# Side-chain requirements for a nanobody against RaiA

The site on Moritella ribosome-associated translation inhibitor RaiA posed a mixed chemical problem. A strand with polar backbone groups lay beside a helix in which charged and nonpolar side chains were interspersed. A binder had to cover the nonpolar surface while compensating for the water it displaced from the polar groups.

Target sequence: MTFEITSKEIKVTAPMREKLAMKYAKLERFNIPMINPHVTITKDKNCIKKLEASIHLPQGQLLAVSEGEDLYAAITILGQKLERQLNKYSDKHAAHSSGKEQCRAGVISGEELPDEKVSDDELEVAEY

Starting nanobody (VHH): QVQLVETGGGLVQPGGSLRLSCTASGFTGEPPAARWVRQAPGKGLEWLSGIFYYGGGATYADSVKGRFTISRDNAKNTLYLQMNSLQPDDTAVYFCAALILYVDSSYGRYYFEYYWGQGTQVTVSS

Here is the predicted structure of the unmutated complex.
């Protein structure tokens, strides 16, 4: 799966990129094909960060927005919103598919990633 | 052309130890975040352990905490899983998986790709 992050106004640090990417990788547990996953990160004049996620699904689309002064907190909220939407999508489109052997197809049980905060100085972004 | 190659699987008696290796090649980005996952016969994938380059070090599933140790050698691009006190229910195919991060800073664009190895069989039996 290839996933894109666009952030022209804010330099996203390597730890933040890793956390964001792993939040999306965690969504693989739903076993739903995700097409062209993308997050755009912008900042307003009050230094409020805005994250906009767009993910296409076979019979729908996920769109989520989060905002905040703390980019890591905004990433966490975005992940929670996407997860809630995937739960609704999964319930509404309850699969008629039997559990076929798609061993790497993203159904991974257990907690894959710790929900740990990165330090504030690692979360700080350089302004351009 | 990213490749992940697992080695070190095999047959071991209950209570024994094995060390799995996963060597990554074919990437030019930042060092990968990586993990170990297993699949027992007739069961789904189970996450075991993960290691981040940034922001967290090593994490473990409760089922293996204290018995398994993840580590990495960045100079060799190799991920390790030391498995101690193995029991028959640890029998599975063990996979490594890696998140490869690429940066195109020209336009503030970042890409990541997720790769899996082919797996290595671990069998614990008397």
């Amino acid at each position: 799966m290839t996933f894109e992050i666009t952030s022209k106004e804010i330099k996203v640090t390597a730890p933040m990129r890793e956390k964001l990417a792993m939040k999306y990788a965690k969504l693989e547990r739903f076993n739903i094909p995700m097409i062209n996953p993308h997050v755009t990160i912008t900042k307003d004049k009050n230094c409020i960060k805005k994250l906009e996620a767009s993910i296409h699904l076979p019979q729908g689309q996920l769109l989520a927005v989060s905002e905040g002064e703390d980019l890591y907190a905004a990433i966490t909220i975005l992940g929670q919103k996407l997860e809630r939407q995937l739960n609704k999508y999964s319930d509404k489109h309850a699969a008629h598919s039997s559990g076929k052997e798609q061993c790497r197809a993203g159904v991974i049980s257990g907690e894959e990633l710790p929900d740990e905060k990165v330090s504030d100085d690692e979360l700080e972004v350089a302004e351009y | 052309q990213v490749q992940l190659v697992e080695t070190g699987g095999g047959l071991v008696q209950p209570g024994g130890s094995l060390r799995l290796s996963c060597t990554a090649s074919g990437f030019t980005g930042e060092p990968p975040a990586a993990r170990w996952v297993r699949q027992a016969p007739g069961k789904g994938l189970e996450w075991l352990s993960g290691i981040f380059y940034y922001g967290g070090g090593a994490t473990y599933a409760d089922s293996v905490k204290g018995r398994f140790t993840i580590s990495r050698d960045n100079a060799k691009n190799t991920l390790y899983l030391q498995m101690n006190s193995l029991q028959p229910d640890d029998t599975a195919v063990y996979f490594c998986a890696a998140l490869i991060l690429y940066v195109d800073s020209s336009y503030g664009r970042y890409y990541f790709e997720y790769y899996w190895g082919q797996g290595t069989q671990v069998t614990v039996s008397s």

Residues were numbered sequentially along each chain, without an antibody scheme. Each mutant was compared with the parent sequence, meaning the best design up to that point. All structures and binding effects were computed estimates that only experiments could confirm.

## CDR3 along the strand, with CDR1 and CDR2

Compared with the parent sequence, the binder carrying A33H/R109Y showed a predicted loss of affinity. CDR1 Ala33 had rested against target Glu18, and CDR3 Arg109 had formed a salt bridge with target Glu4. The mutations added bulk at the former position and removed charge at the latter, but no reliable pose showed which mattered.

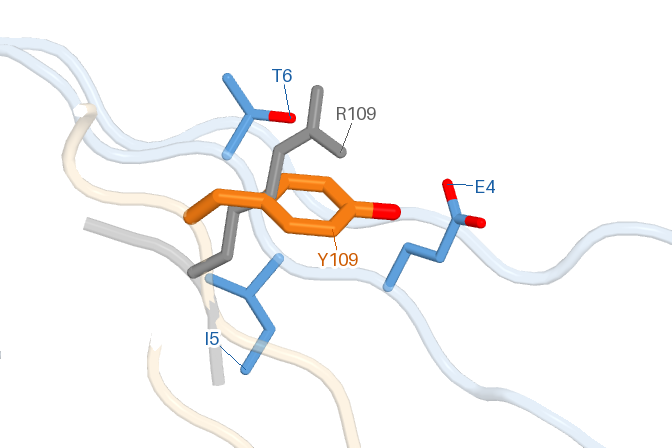
R109Y is shown with target Glu4, Ile5 and Thr6, with the old side chain gray, the new one orange and target residues blue. Dashes in these pictures mark polar contacts in a single prediction; the text goes by what most predictions agree on, which may be fewer bonds.

The A33Y/V103D/Y114D mutant was predicted to bind less avidly than the parent sequence. It enlarged binder Ala33 beside target Glu18 and placed acids at CDR3 positions that had grazed target Arg17 and lain against target Glu28. Its placement was uncertain, leaving the cause unresolved.

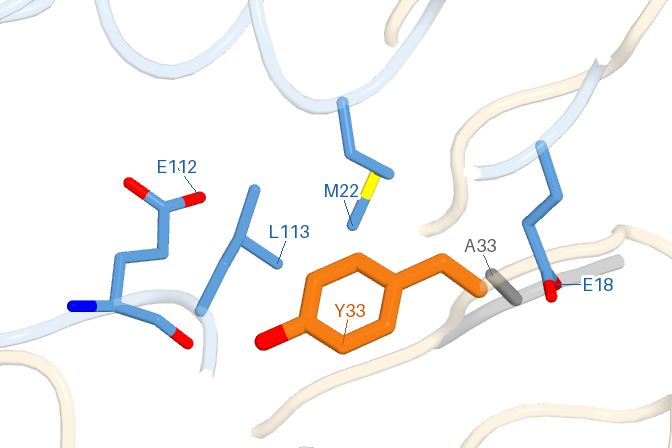
A33Y is superimposed on the earlier pose, with target Glu18, Met22, Glu112 and Leu113.

After T59K/Y110Q, the modelled interface was plausibly less stable. CDR2 Thr59 had only brushed target Glu112, whereas CDR3 Tyr110 had paired its backbone with target Ile5 and nestled against Ile5, Val12 and Arg17. Polar glutamine probably suited that patch poorly, although no dependable pose supported this inference.

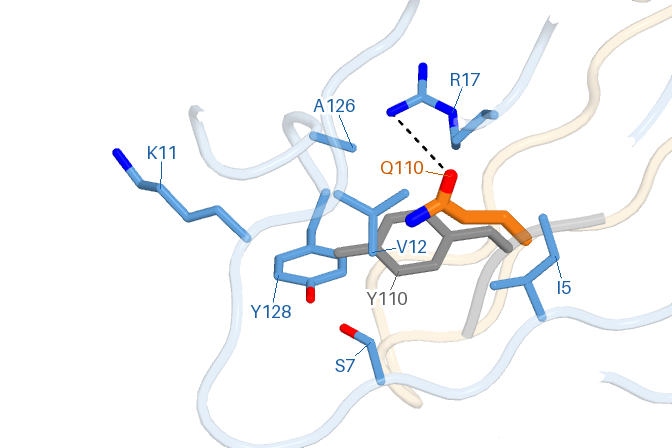
Y110Q is shown with target residues including Ile5, Val12 and Arg17.

With G55S/G57I/Y110F, the binder was predicted to outperform the parent sequence. Binder Phe110 kept the tyrosine's contacts and added target Leu20, suggesting that a ring without a hydroxyl better suited this nonpolar patch. Binder Leu101, Val103 and Phe112 gained packing against target Ala21, Arg17 and Ala25, respectively. CDR2 Ser55 and Ile57 made no persistent contact, but replacing glycines could have stiffened their loop. All three mutations were carried forward.

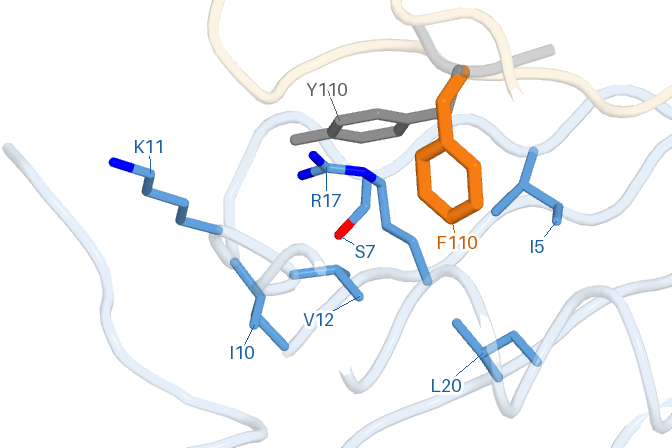
Y110F is shown with target residues including Ile5, Val12, Arg17 and Leu20.

## The helix face and neighbouring loop

Relative to the new parent sequence, Y53K/G108E brought a predicted loss of affinity. Both positions had made backbone hydrogen bonds, CDR2 Tyr53 to target Glu18 and CDR3 Gly108 to target Ser7. Glutamate might have disfavored a backbone shape open to glycine, but the mutant could not be placed reliably.

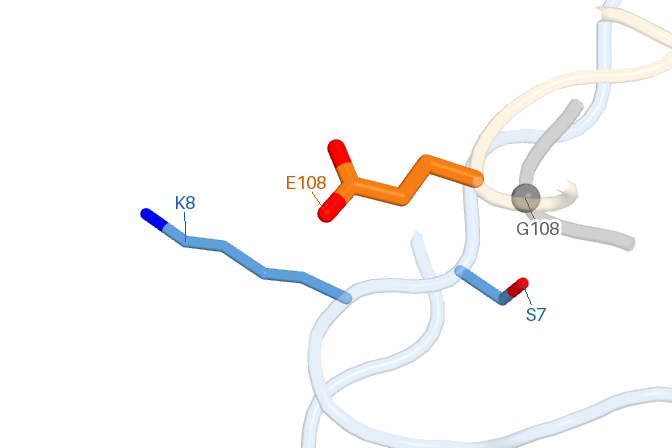
G108E is shown with target Ser7 and Lys8.

The F52I/R109F mutant was expected to bind far less avidly than the parent sequence. CDR2 Phe52 had covered target Glu18, Met22 and Pro114, while binder Arg109 had paired with target Glu4. Isoleucine lacked the broad ring, and phenylalanine offered no polar group. Without a trustworthy pose, either remained a possible cause.

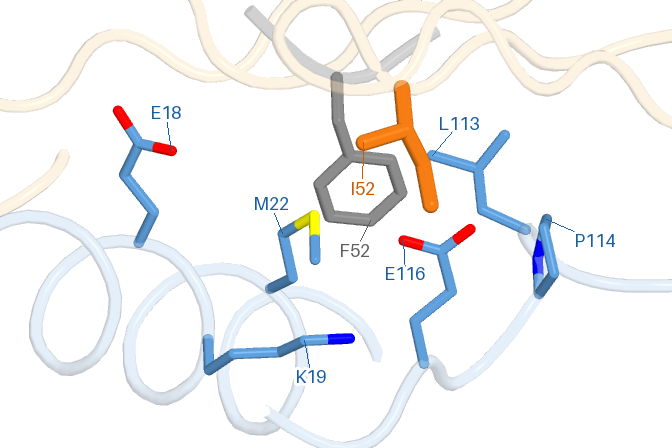
F52I is shown with target residues including Glu18, Met22 and Pro114.

The interface after A33R/R35Y/L101N was predicted to be far less stable. Binder Ala33 had fitted against target Glu18 and Met22, CDR1 Arg35 had formed a salt bridge with target Glu111, and CDR3 Leu101 had touched target Arg17, Glu18 and Ala21. Crowding, a lost ion pair and reduced nonpolar packing could each have contributed; no credible pose emerged.

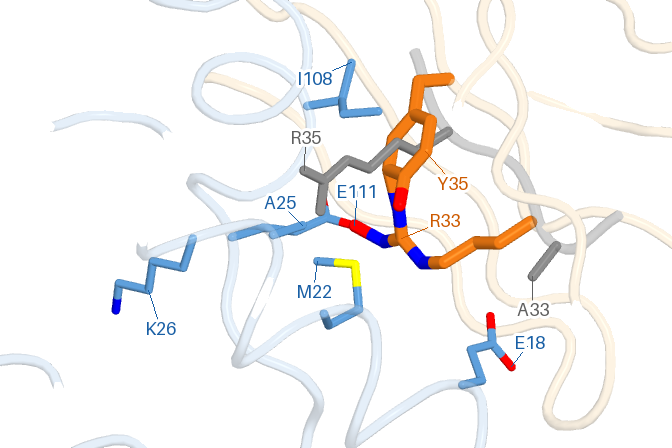
A33R/R35Y is shown with target residues including Glu18, Met22 and Glu111.

The F52Y/I57F/Y107R binder performed about like the parent sequence in the predictions. Binder Tyr52 retained target Glu18 and Met22 and exchanged Pro114 for Lys19, while binder Phe57 found no lasting partner. CDR3 Tyr107 had leaned on target Lys8 and Lys11, but arginine, sharing their charge, only grazed Lys8. The mutations were not retained.

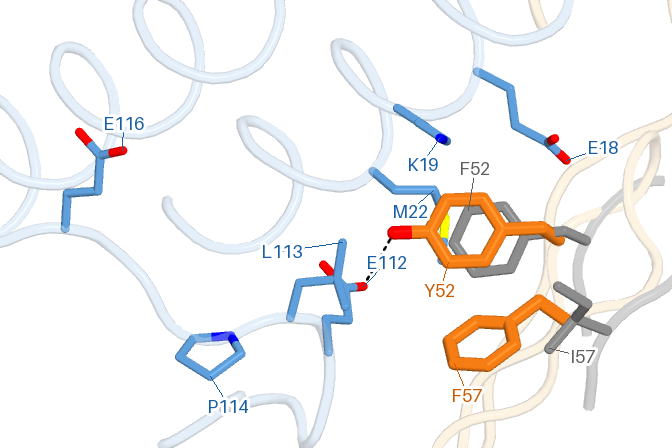
F52Y/I57F is shown with target residues including Glu18, Lys19 and Met22.

Compared with the parent sequence, F52Y/Y107G showed a computed loss of affinity. Here binder Tyr52 lay against target Met22 and Leu113 and hydrogen-bonded to target Glu111. Binder Gly107 gave up the lysine contacts, Ala33 lost its helix packing, and framework Leu45 lost a backbone bond to target Ser109. Since the preceding mutant had tolerated Tyr52, glycine's flexibility and missing side chain were the likelier cause, although position 57 also differed.

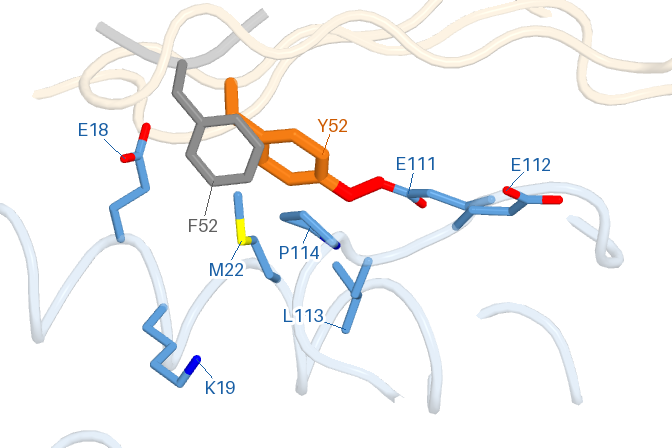
F52Y is shown with target residues including Met22, Glu111 and Leu113.

## The seam between strand and helix

The F52K/F112I mutant was predicted to bind less avidly than the parent sequence. CDR3 Phe112 had paired its backbone with target Phe3 and bridged the target's strand (Met1, Phe3, Ile5) and helix (Ala21, Tyr24, Ala25). Removing this ring along with that of binder Phe52 probably reduced packing, though the new geometry was uncertain.

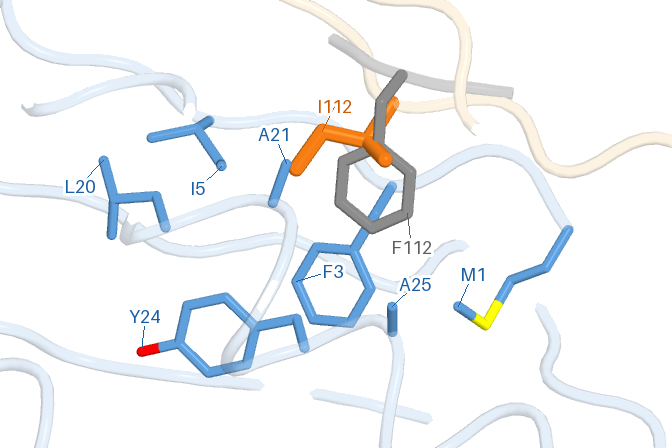
F112I is shown with target residues including Phe3, Ile5, Ala21 and Tyr24.

After Y53F/F110I/Y111I, the modelled interface was plausibly as stable as before. Binder Ile110 kept the backbone bond to target Ile5 but packed only against Val12, while binder Phe53 and Ile111 merely skimmed the target. The pose shifted, and binder Glu30 and Ala33 lost their helix contacts. New interactions may have compensated: binder Arg35 formed a salt bridge with target Glu28, binder Phe52 reached target Ala21, and binder Ser55 bonded to target Glu18. The parent sequence was kept.

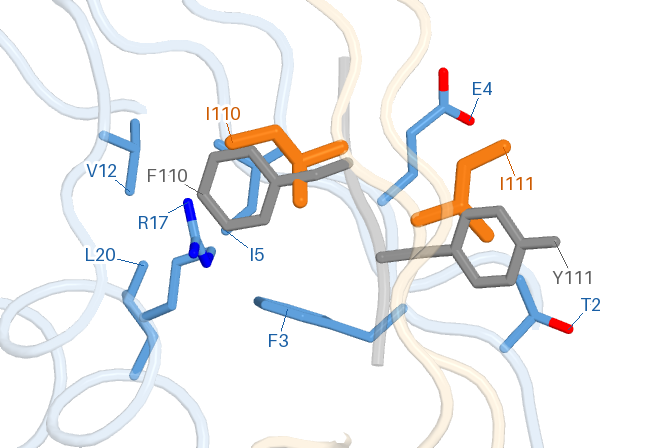
F110I/Y111I is shown with target residues including Thr2, Glu4, Ile5 and Val12.

With P32F/Y114D, the binder was predicted to outperform the parent sequence by a wide margin. CDR1 Pro32 had lacked a stable contact, whereas Phe32 lay against target Arg17 and Glu18, presumably along their aliphatic stems. CDR3 Asp114 traded packing against target Ala25 and Glu28 for a backbone bond to Met1, extending the strand pairing despite the nearby negative charge of Glu28.

In the shifted pose, binder Trp47 and Phe52 reached target Tyr128 and binder Ser55 bonded to target Glu18. Binder Glu30 lost its salt bridge with target Arg17, and binder Ala33 left the helix. Neither mutation could be credited alone, and both were carried forward.

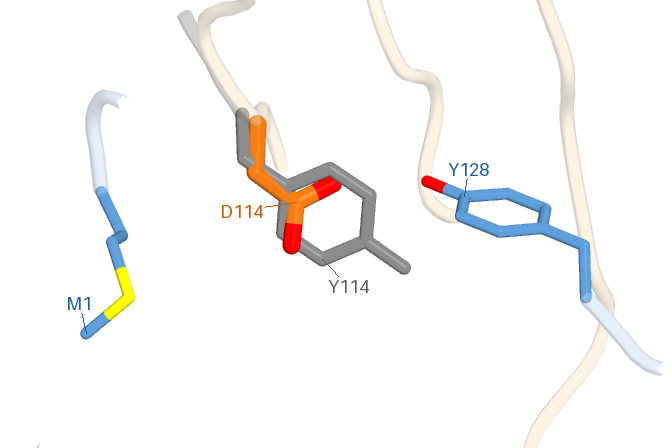
Y114D is shown with target Met1 and Tyr128, with the old binder superimposed on the new pose.

## The paired strand and its flanks

Against this new parent sequence, L99M/F110V/Y111F showed a large predicted loss of affinity. CDR3 Leu99 had contacted target Tyr128, but Met99 only brushed target Met1, and binder Phe52 also lost Tyr128. Binder Val110 kept its backbone bond while exchanging target Val12 for Arg17, and binder Phe111 retained target Glu4 but lost Thr2. Thinner packing overall may have been responsible.

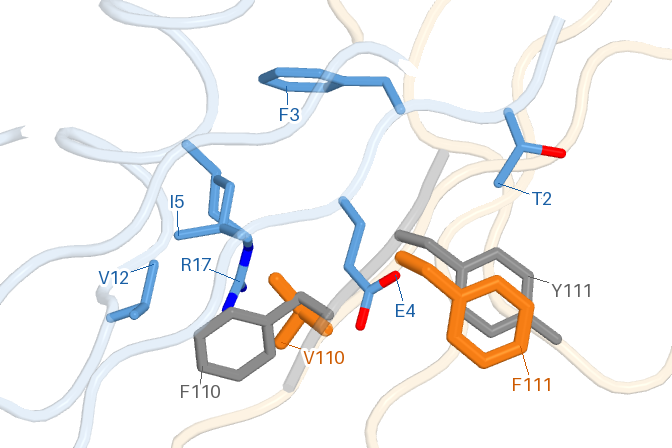
F110V/Y111F is shown with target residues including Glu4, Ile5, Val12 and Arg17.

The S55N/Y111R/D114E mutant was expected to bind far less avidly than the parent sequence. Binder Ser55 had hydrogen-bonded to target Glu18 through both backbone and side chain, binder Tyr111 had covered target Thr2 and Glu4, and binder Asp114 had paired with target Met1. Longer side chains at 55 and 114 might have disturbed those bonds or increased repulsion from target Glu28, but no reliable pose was obtained.

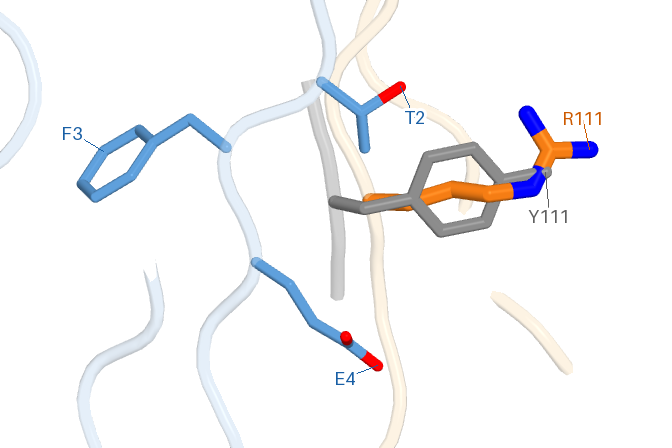
Y111R is superimposed on the earlier pose, with target Thr2, Phe3 and Glu4.

After S55K/F110M/F112M, the interface was computed to be far less stable. Binder Phe110 had rested on target Ile5 and Val12, and binder Phe112 on target Phe3 and Arg17. Flexible methionines may have replaced these flat rings poorly, and lysine lacked the short hydroxyl that had engaged target Glu18. The mutant's own contacts remained undetermined.

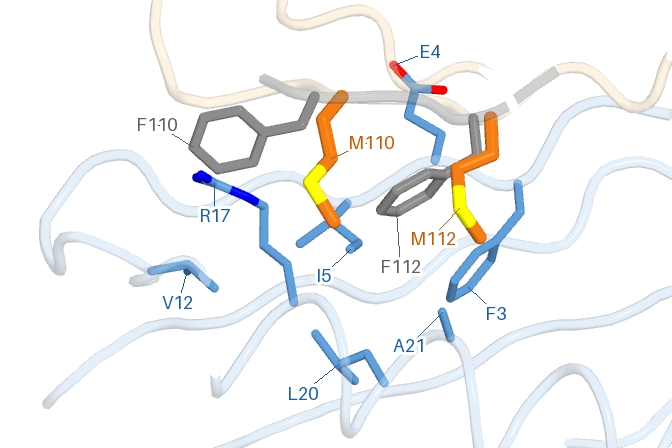
F110M/F112M is superimposed on the earlier pose, with target residues including Phe3, Ile5, Val12 and Arg17.

The A34S/F52Y/R109S binder was predicted to fall far short of the parent sequence. CDR1 Ser34 made no lasting contact, and binder Tyr52 held the helix but lost target Tyr128. Binder Ser109 replaced the salt bridge to target Glu4 with a hydrogen bond to the target Ser7 backbone. As the pose moved, binder Leu45 gained a bond to target Asn31, but binder Trp47, Gly108 and Glu113 lost their interactions with target Tyr128, Ser7 and Thr2, respectively. These scattered losses possibly outweighed the gains.

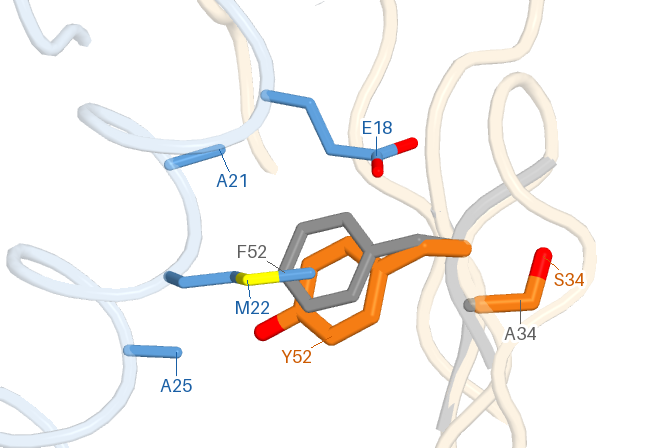
A34S/F52Y is shown with target Glu18, Ala21, Met22 and Ala25, with the old binder superimposed on the new pose.

Compared with the parent sequence, R109S/Y111R showed a large predicted gain in affinity. Binder Ser109 gave up target Glu4 and Thr6 but bonded to the target Ser7 backbone through both its own backbone and its hydroxyl. Binder Arg111 preserved the packing against target Thr2 and Glu4 and may have restored favorable charge near Glu4, although no salt bridge was seen. Binder Arg35 gained packing against target Glu28, and framework Leu45 engaged target Asn31. Each mutation had earlier appeared in a much poorer mutant, so their value apparently depended on the accompanying changes. Both were carried forward.

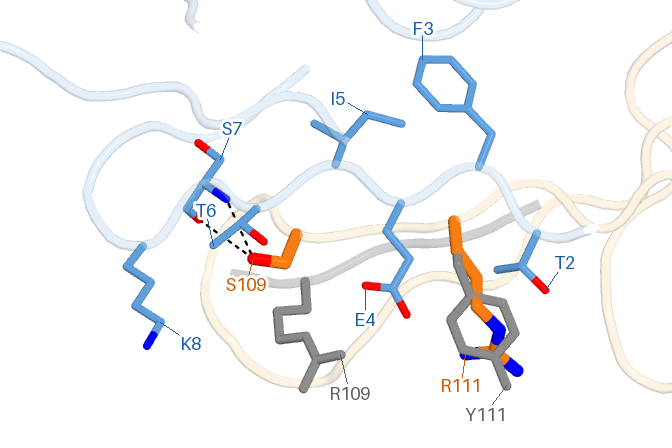
R109S/Y111R is shown with target residues Thr2 through Lys8.

The L99I/V103F mutant was predicted to bind far less avidly than the updated parent sequence. In CDR3, Leu99 had sat against target Tyr24, and Val103 had scarcely reached target Arg17. Altered branching or the added ring could have distorted the loop, but the pose was too uncertain to tell.

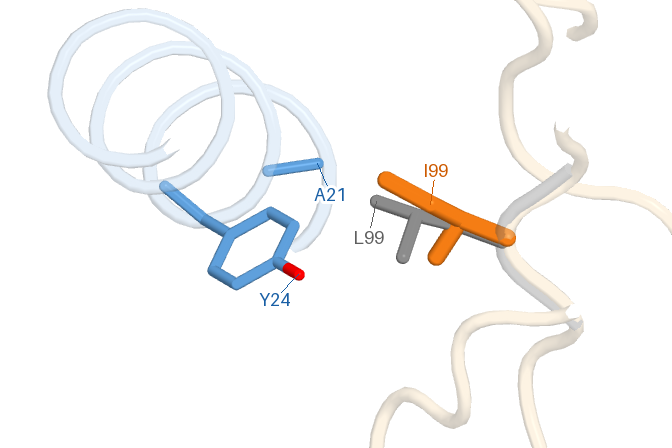
L99I is superimposed on the earlier pose, with target Ala21 and Tyr24.

## The interface as a whole

The best design combined P32F/G55S/G57I/R109S/Y110F/Y111R/Y114D. Its interface was modelled with confidence, and it was predicted to bind far better than the starting nanobody.

Final sequence: QVQLVETGGGLVQPGGSLRLSCTASGFTGEPFAARWVRQAPGKGLEWLSGIFYYSGIATYADSVKGRFTISRDNAKNTLYLQMNSLQPDDTAVYFCAALILYVDSSYGSFRFEDYWGQGTQVTVSS

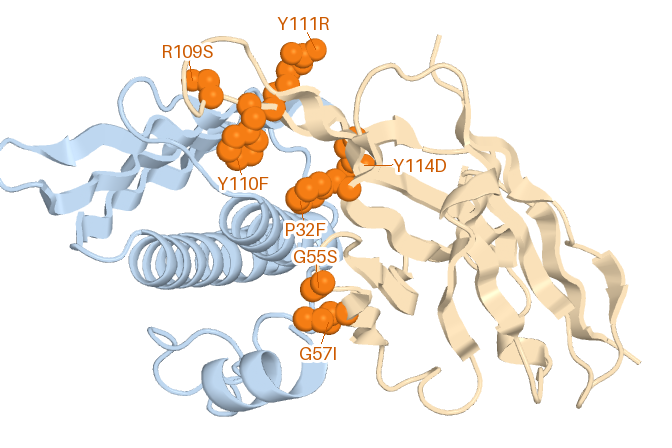
The final complex is shown with the target pale blue, the binder pale orange and side chains that differ from the start as orange spheres.

The predictions favored a CDR3 running along the target's first strand, with backbone bonds from binder Gly108 and Ser109 to target Ser7, and from binder Phe110, Phe112 and Asp114 to target Ile5, Phe3 and Met1, respectively. Phenylalanines at binder positions 110 and 112 filled the seam between strand and helix, although isoleucine at 110 was tolerated in one combination. A small hydroxyl side chain at 109 was favored together with arginine at 111.

On the helix, the preferred arrangement placed binder Phe32, Phe52 and Tyr54 around target Glu18, with binder Ser55 supplying hydrogen bonds. Binder Leu99 and Leu101 provided nonpolar packing against target Tyr24 and Arg17, and binder Arg35 paired with target Glu28.

The predictions disfavored combinations that enlarged binder Ala33, removed the rings at 52 or 112, replaced Leu99 or Gly108, lengthened Ser55, or put glycine at 107 or glutamine at 110. Because every mutant carried several changes, these preferences applied most securely to the combinations in which they arose.